Side-chain changes in a minibinder against SigR

The target is the ECF RNA polymerase sigma factor SigR from Eubacteriales: MEEFMRCYEKIYPQMYRTALFYLQNRQEAEDAVQDAALAAYEKFYQLKEKDKFGPWIMRILANRCKKRMQTWFRREEDIEEISPEQERILSKETDFAMASAVKQVFGELEEEERFIVAFSVLGGYTGEEIADMLNMNHSTIRSKYRRALQKMKKKLEV

The starting binder is a 90-residue minibinder: MSVEEATAEEVYRKLRKRVLESEDPEDVLFKLLIALAFQGSEKAEELAKKIKEALKEGDVEKALEEVKKALEKSPEIKKIVFEFGKTRID

The predicted pose of the binder on its target:
């Protein structure tokens, strides 16, 4: 238990940011990370190389995030009802126009493109690892990734 | 090596090598821009804006110089760029 928690605390920030970027919902990201942590804890004894903890738990997280997105139409049922005025106040407090622009442009990507970008840029996965998770050829993942980045560059006027 | 053990110069050197040896240096810098923008901090936001301006001009060296300056001044930026260096897609 103590060894698991020590490893988990080191990777938790990466897990949360990756899940948040992909799911675009704070509560869903928190739930996905917690769910992945519980699943990982139950299987921790199966991990033979402890230095692989990060990639290992991130794979569990990726699977949980994908499942939540596919089995649930929560984008249509996003229950965070924040008034337009409250959203403006919250954005002003952060003063992060670039962060908001990136989040918006990312949200316009297809779900599969969002997964690839989130888990490569923030999740630290290789193209081969992502291809394996999505049951796709590495060359197809690389092509989709490049196309997704080009879409984002165009919309961000880069 | 852990982020605490890495110097700003070491972190910069690795990033610079990755950028300049890439088939698409501007693409690597754009990925860094994404990672910085999503941090949600003032220093990360400022650097992301400077990278965007450099990329609009197609000026890879200008972007790298801005990263170098930020790495020297901010432990937070050092951590972000260090973690970014672990990403391995293209």
């Amino acid at each position: 238990m103590e060894e698991f928690m020590r490893c988990y605390e080191k990777i938790y920030p990466q897990m949360y940011r990756t899940a948040l970027f992909y799911l675009q919902n704070r509560q869903e990201a928190e739930d996905a990370v917690q769910d992945a942590a519980l699943a990982a804890y139950e299987k921790f004894y199966q991990l033979k190389e402890k230095d692989k903890f990060g990639p290992w738990i991130m794979r569990i997280l990726a699977n949980r995030c994908k499942k939540r997105m596919q089995t649930w139409f929560r984008r249509e049922e996003d229950i965070e009802e924040i008034s337009p005025e409250q959203e403006r106040i919250l954005s002003k407090e952060t003063d992060f126009a670039m962060a908001s622009a990136v989040k918006q442009v990312f949200g316009e990507l297809e779900e599969e493109e969002r997964f690839i970008v989130a888990f490569s840029v923030l999740g630290g996965y290789t193209g081969e690892e992502i291809a394996d998770m999505l049951n796709m050829n590495h060359s197809t993942i690389r092509s989709k990734y490049r196309r997704a980045l080009q879409k984002m560059k165009k919309k961000l006027e880069v | 090596m852990s982020v605490e053990e890495a110097t700003a110069e070491e972190v910069y050197r690795k990033l610079r090598k990755r950028v300049l040896e890439s088939e698409d240096p501007e693409d690597v810098l754009f990925k860094l821009l994404i990672a910085l923008a999503f941090q949600g901090s003032e220093k990360a936001e400022e650097l992301a804006k400077k990278i965007k301006e450099a990329l609009k001009e197609g000026d890879v060296e200008k972007a790298l110089e801005e990263v170098k300056k930020a790495l020297e001044k901010s432990p937070e930026i050092k951590k972000i760029v260090f973690e970014f260096g672990k990403t391995r897609i293209d």

All structures and binding outcomes here are computational estimates, and none has been measured.

Taken alone, the binder's E45V/K56Y variant is predicted to bind far less tightly than the start, which remains the template, meaning the best design so far. In binder helix 3, E45 hydrogen-bonds to the backbone of target A97, M98 and A99. Valine touches target D95 and M98 but cannot make those bonds. Binder position 56 only grazes the target as either residue, and binder I89 loses target G127. The missing bonds are the likeliest cause, though neither change is isolated.

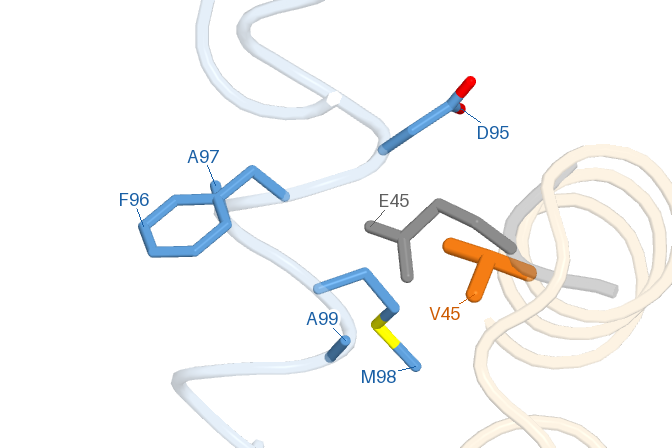
E45V near target D95, F96, A97, M98 and A99, with the old side chain gray, the new one orange and target residues blue. In every panel, a dashed line is a polar contact in that particular model; the text goes by what most predictions agree on, which may be fewer bonds.

Per the model, binding after E45V/L55M moves downward relative to the template. Methionine at binder 55 rests on target V158 as leucine does. Binder V45 keeps target F96 and M98 but again lacks the backbone bonds, which suggests that nonpolar contact cannot replace the carboxylate.

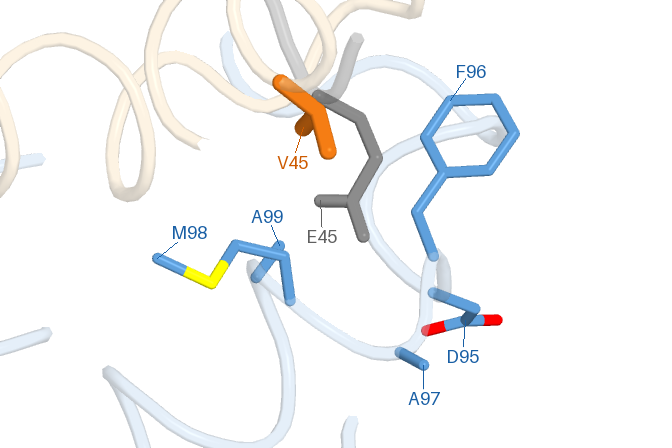
E45V beside target D95, F96, A97, M98 and A99.

For E23H/E42D, the predicted call is flat. Binder loop residue E23 brushes target R146, while histidine finds no lasting partner. In binder helix 3, the shorter D42 still reaches target F96, and A48 picks up target M98. Candidates that merely tie are set aside, so the template stands.

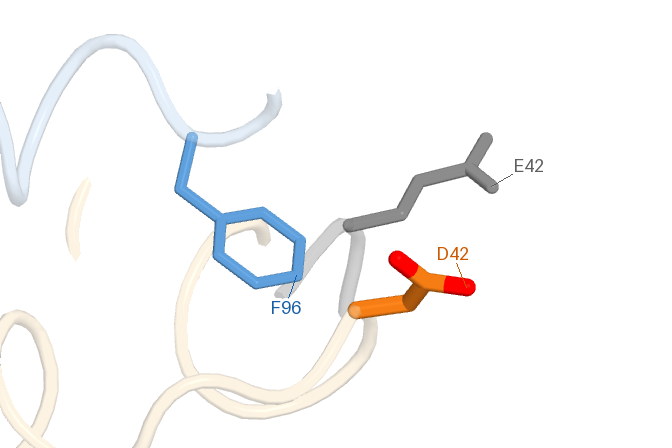
E42D beside target F96.

When L33F/I89V is applied, predicted binding should persist unchanged. The larger ring at binder 33, in helix 2, turns a glancing approach to target M98 and V102 into real packing. At binder loop position 89, valine keeps target S120 and Y145 and trades G127 for T126. The changes may each be neutral, or they may cancel.

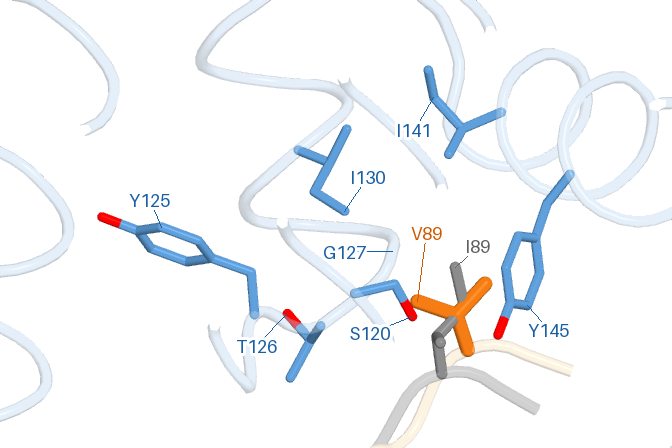
I89V among target residues including S120, T126, G127 and Y145.

E42H has a neutral influence on modelled binding. Histidine lies against target F96 just as glutamate does, so this contact does not appear to need a negative charge.

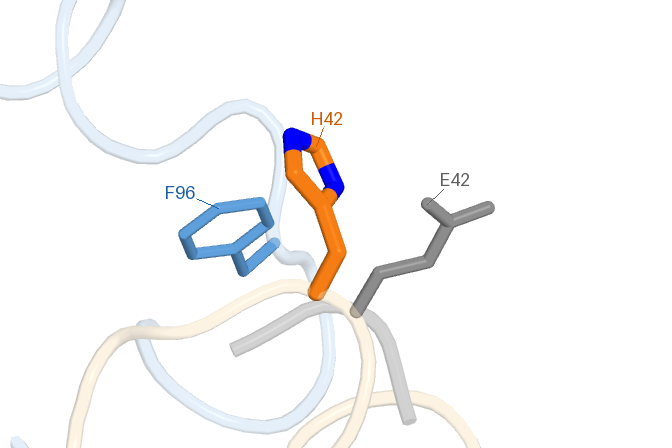
E42H beside target F96.

On its own, F38M is predicted to bind more tightly than the template, and this candidate takes its place. In binder helix 2, F38 meets target F21 and L122. Methionine keeps both and also reaches target F106. A slimmer, flexible side chain may settle among these hydrophobic groups more easily than a rigid ring.

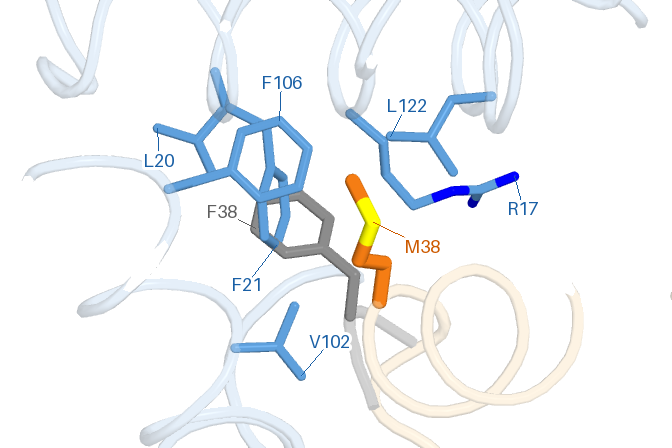
F38M among target residues including F21, F106 and L122.

In the model, binding after D24Y moves neither up nor down. Binder loop residue D24 hardly reaches target K153, whereas tyrosine lies against target R146. Binder D27 also gains contact with target L149 and a hydrogen bond to target Q150. The contacts do not explain why these additions bring no benefit.

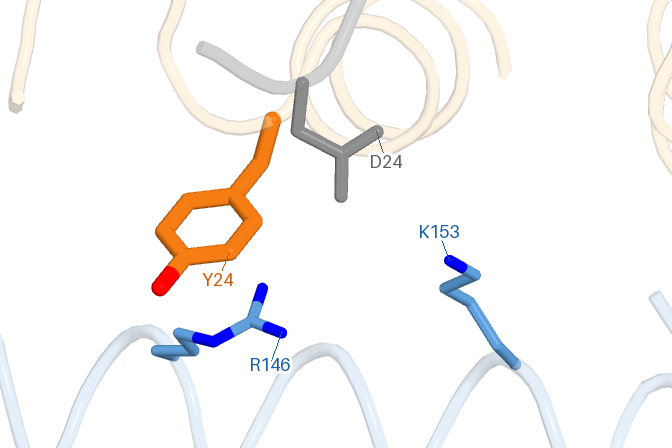
D24Y with target R146 and K153.

The computed call for E42P is that binding stays level. Proline preserves the contact with target F96. It often disrupts helices, but binder position 42 lies at the beginning of helix 3, where its ring is probably easier to accommodate.

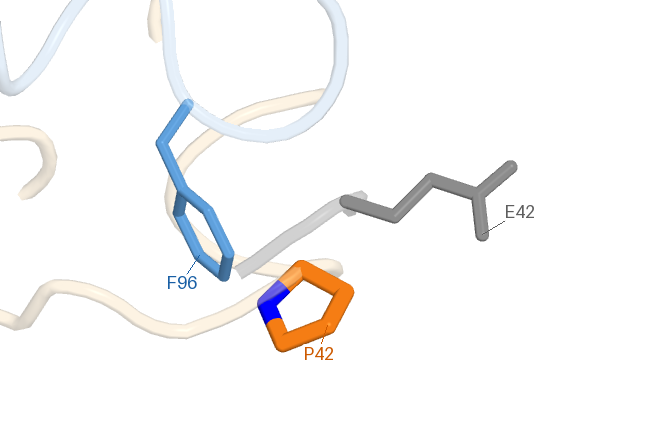
E42P beside target F96.

With M38A applied, binding is expected to strengthen, and A38 enters the template. Alanine gives up target F106 but still touches target F21 and L122, while binder K31 gains a hydrogen bond to target Y145. Reaching F106 is therefore unlikely to explain methionine's advantage. The order of alanine over methionine over phenylalanine suggests a tight spot where less bulk lets helix 2 seat better.

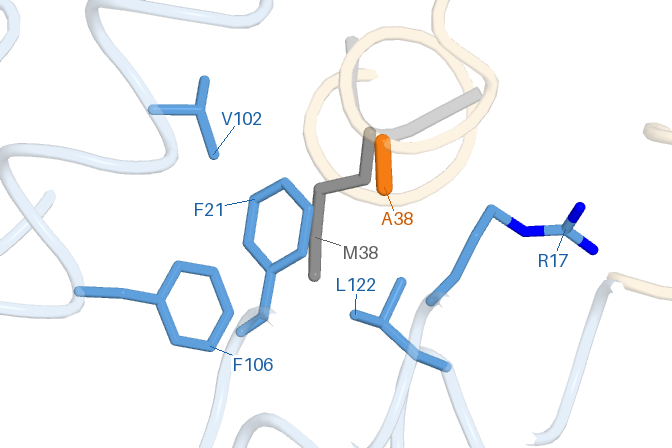
M38A among target residues including F21, F106 and L122.

On this new template, D24Y again has a neutral influence on predicted binding. Tyrosine exchanges a faint contact with target K153 for packing against target R146, and binder D27 again gains target L149. An aromatic ring pairs well with arginine in general, but here that is not enough to displace the template.

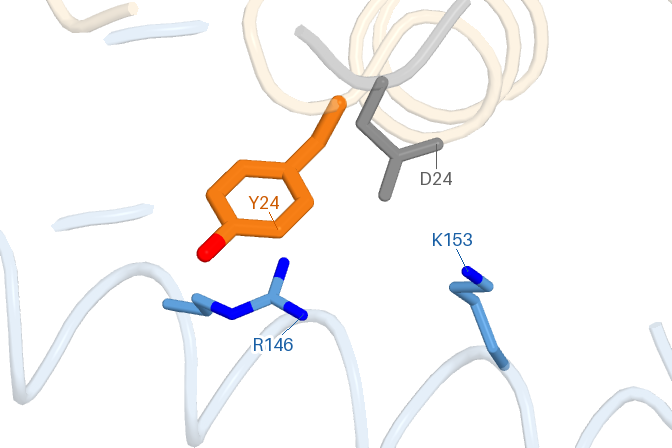
D24Y with target R146 and K153.

Taken as a whole, the D24Y/K31A variant is predicted to bind more tightly than the template, and both changes carry forward. In binder helix 2, K31 lies against target V121, Y145 and L149 and hydrogen-bonds to Y145, whereas alanine only skims V121 and Y145. Binder Y24 meets target R146, and binder D27 gains a salt bridge to R146, contact with target L149 and a hydrogen bond to target Q150.

Since D24Y alone ties on the same template, K31A makes the difference, although it may need the tyrosine alongside it. Plausibly, a long, charged lysine costs more on this largely hydrophobic patch than its hydrogen bond repays, and removing it may free binder D27 to pair with target R146.

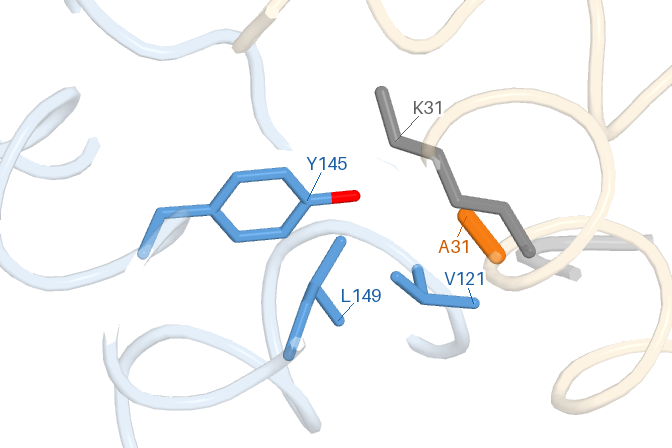
K31A with target V121, Y145 and L149.

Modelled binding after E42V moves in neither direction. Valine, branched and nonpolar, touches target F96 as glutamate does, adding to the evidence that binder position 42 accepts very different chemistries.

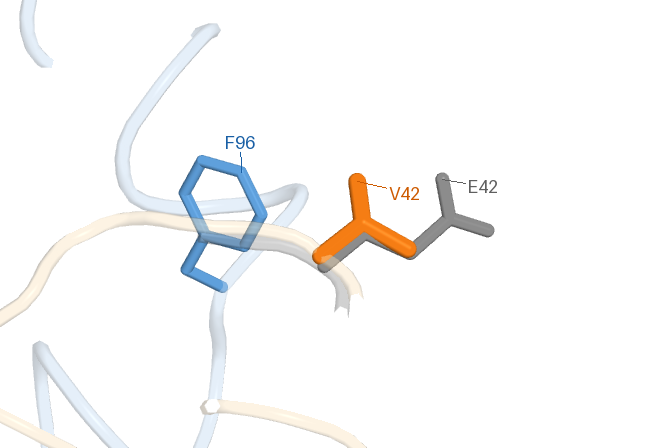
E42V beside target F96.

For A8P/E10D, the prediction is flat binding. Both positions belong to binder helix 1, and neither has a stable contact with the target before or after. Binder K56 picks up target V158, to no evident effect.

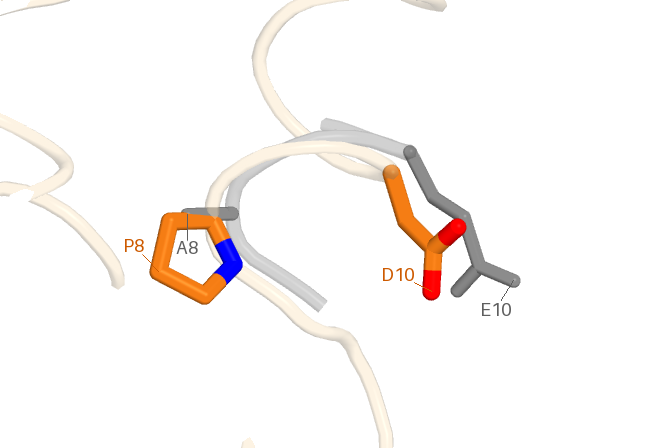
A8P/E10D on the binder, with no target residue close enough to draw.

When E45D is applied, computed binding should hold steady. Aspartate retains contact with target F96 and M98 and the hydrogen bonds to the backbone of target A97, M98 and A99. Elsewhere, binder A48 and K56 gain target M98 and V158 respectively, while binder I34 and I89 lose target V102 and I141. Set beside the E45V candidates, this suggests that the carboxylate, a good acceptor for backbone amides, matters more than side-chain length.

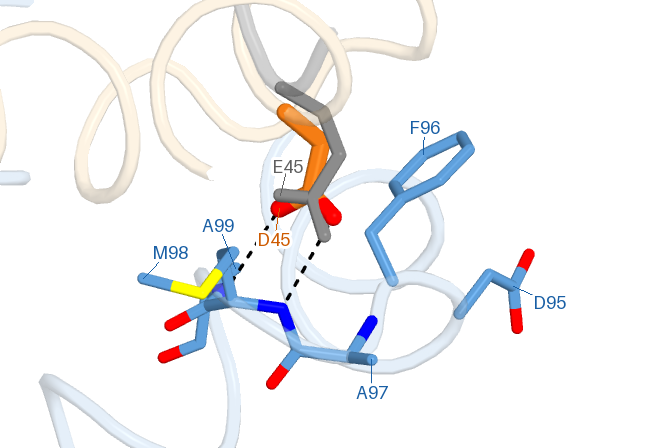
E45D beside target D95, F96, A97, M98 and A99.

G40D, in the loop between binder helices 2 and 3, is predicted to have a neutral influence on binding. Glycine scarcely reaches target F96, and aspartate makes fuller contact with it. A charged group against a nonpolar ring probably offers little.

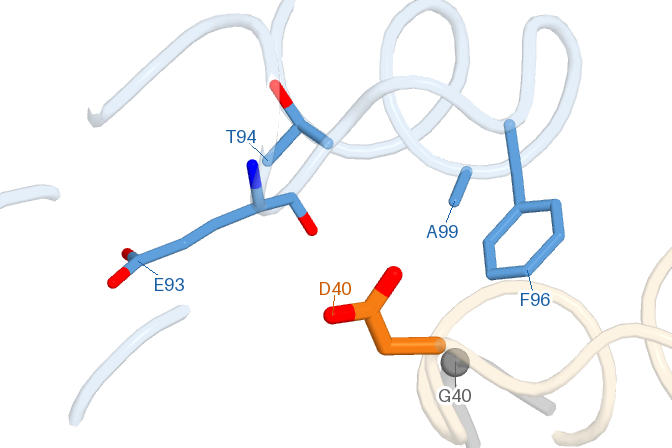
G40D with target E93, T94, F96 and A99.

By itself, the S41L variant is expected to bind about as tightly as the template. Serine and leucine at this binder loop position both only brush target F96, so the added hydrophobic surface seems to go unused. Binder K56 gains target V158, again without a change in rank.

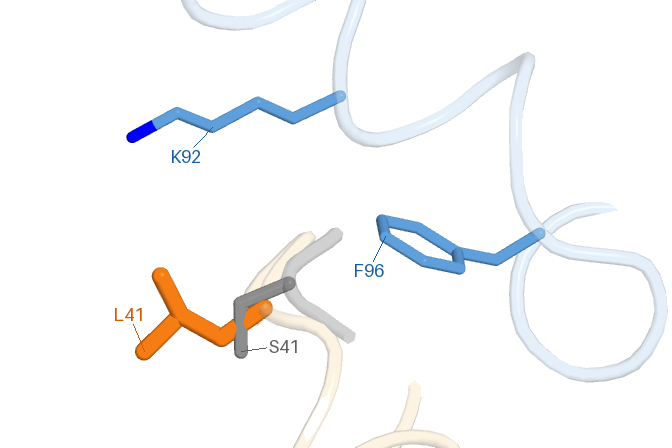
S41L with target K92 and F96.

Per the model, binding after I34E/I89S moves sharply downward, and the binder can no longer be placed reliably on the target. In the template, I34 of binder helix 2 nestles among target V102, F106, V121 and M152, while binder loop residue I89 contacts target S120, G127, I141 and Y145. Glutamate would bury a charge in a hydrophobic site, and serine would remove much of the loop's nonpolar contact. Either could be responsible, and this candidate cannot separate them.

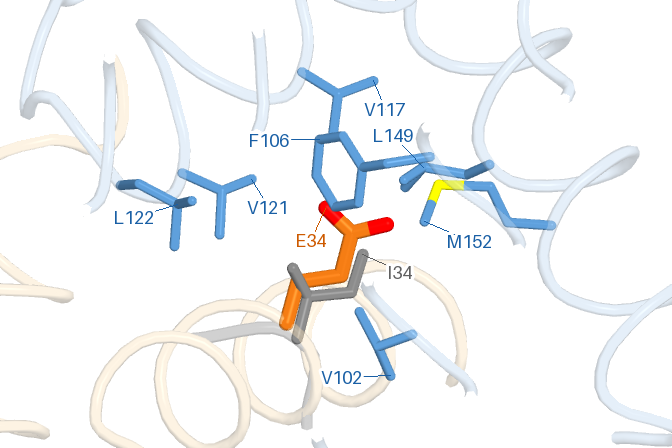
I34E laid onto the template's pose, among target residues including V102, F106, V121 and M152.

The call for K49W is no change in predicted binding. In binder helix 3, lysine already leans on target M98, and tryptophan adds target A97. The lysine's hydrocarbon stem may supply all the contact that is useful here, and the template stays.

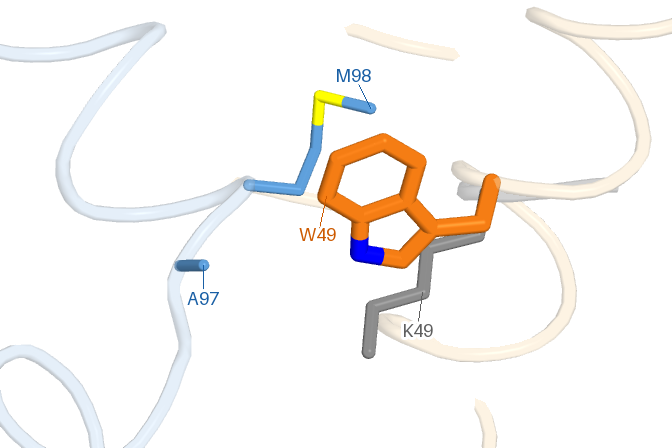
K49W with target A97 and M98.

The best design overall carries D24Y/K31A/F38A and is predicted to bind far better than the start, with a confidently modelled interface: MSVEEATAEEVYRKLRKRVLESEYPEDVLFALLIALAAQGSEKAEELAKKIKEALKEGDVEKALEEVKKALEKSPEIKKIVFEFGKTRID

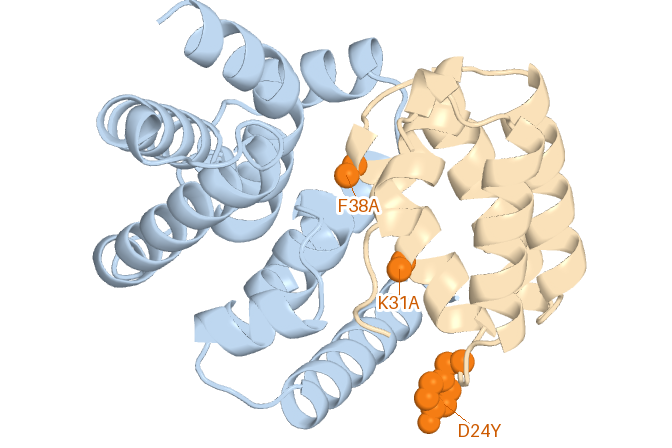
The whole final complex, with the target pale blue, the binder pale orange and side chains that differ from the start as orange spheres.

The predictions favor a binder whose helix 2 presents a hydrophobic face to SigR. Binder F30 lies against target L149, M152, K153, L156 and V158, binder I34 against target V102, F106, V121 and M152, and binder A37 against target M98 and V102. Next to these, small side chains do best: alanine at binder 38, and alanine at binder 31 in the company of Y24. In the binder's terminal loop, isoleucine at 89 covers target S120, G127, I141 and Y145, and valine appears acceptable there alongside L33F.

Around this core, the favored design places acids where they have specific partners. Binder D27 forms salt bridges with target R146 and K153, and either glutamate or aspartate at binder 45 bonds to the target backbone from A97 to A99. Binder position 42 is permissive, and larger side chains at binder 40, 41 and 49 bring no predicted gain. The predictions argue against bulk at binder 38 and, on the evidence of paired changes, against losing the carboxylate at 45 or making 34 and 89 charged or polar.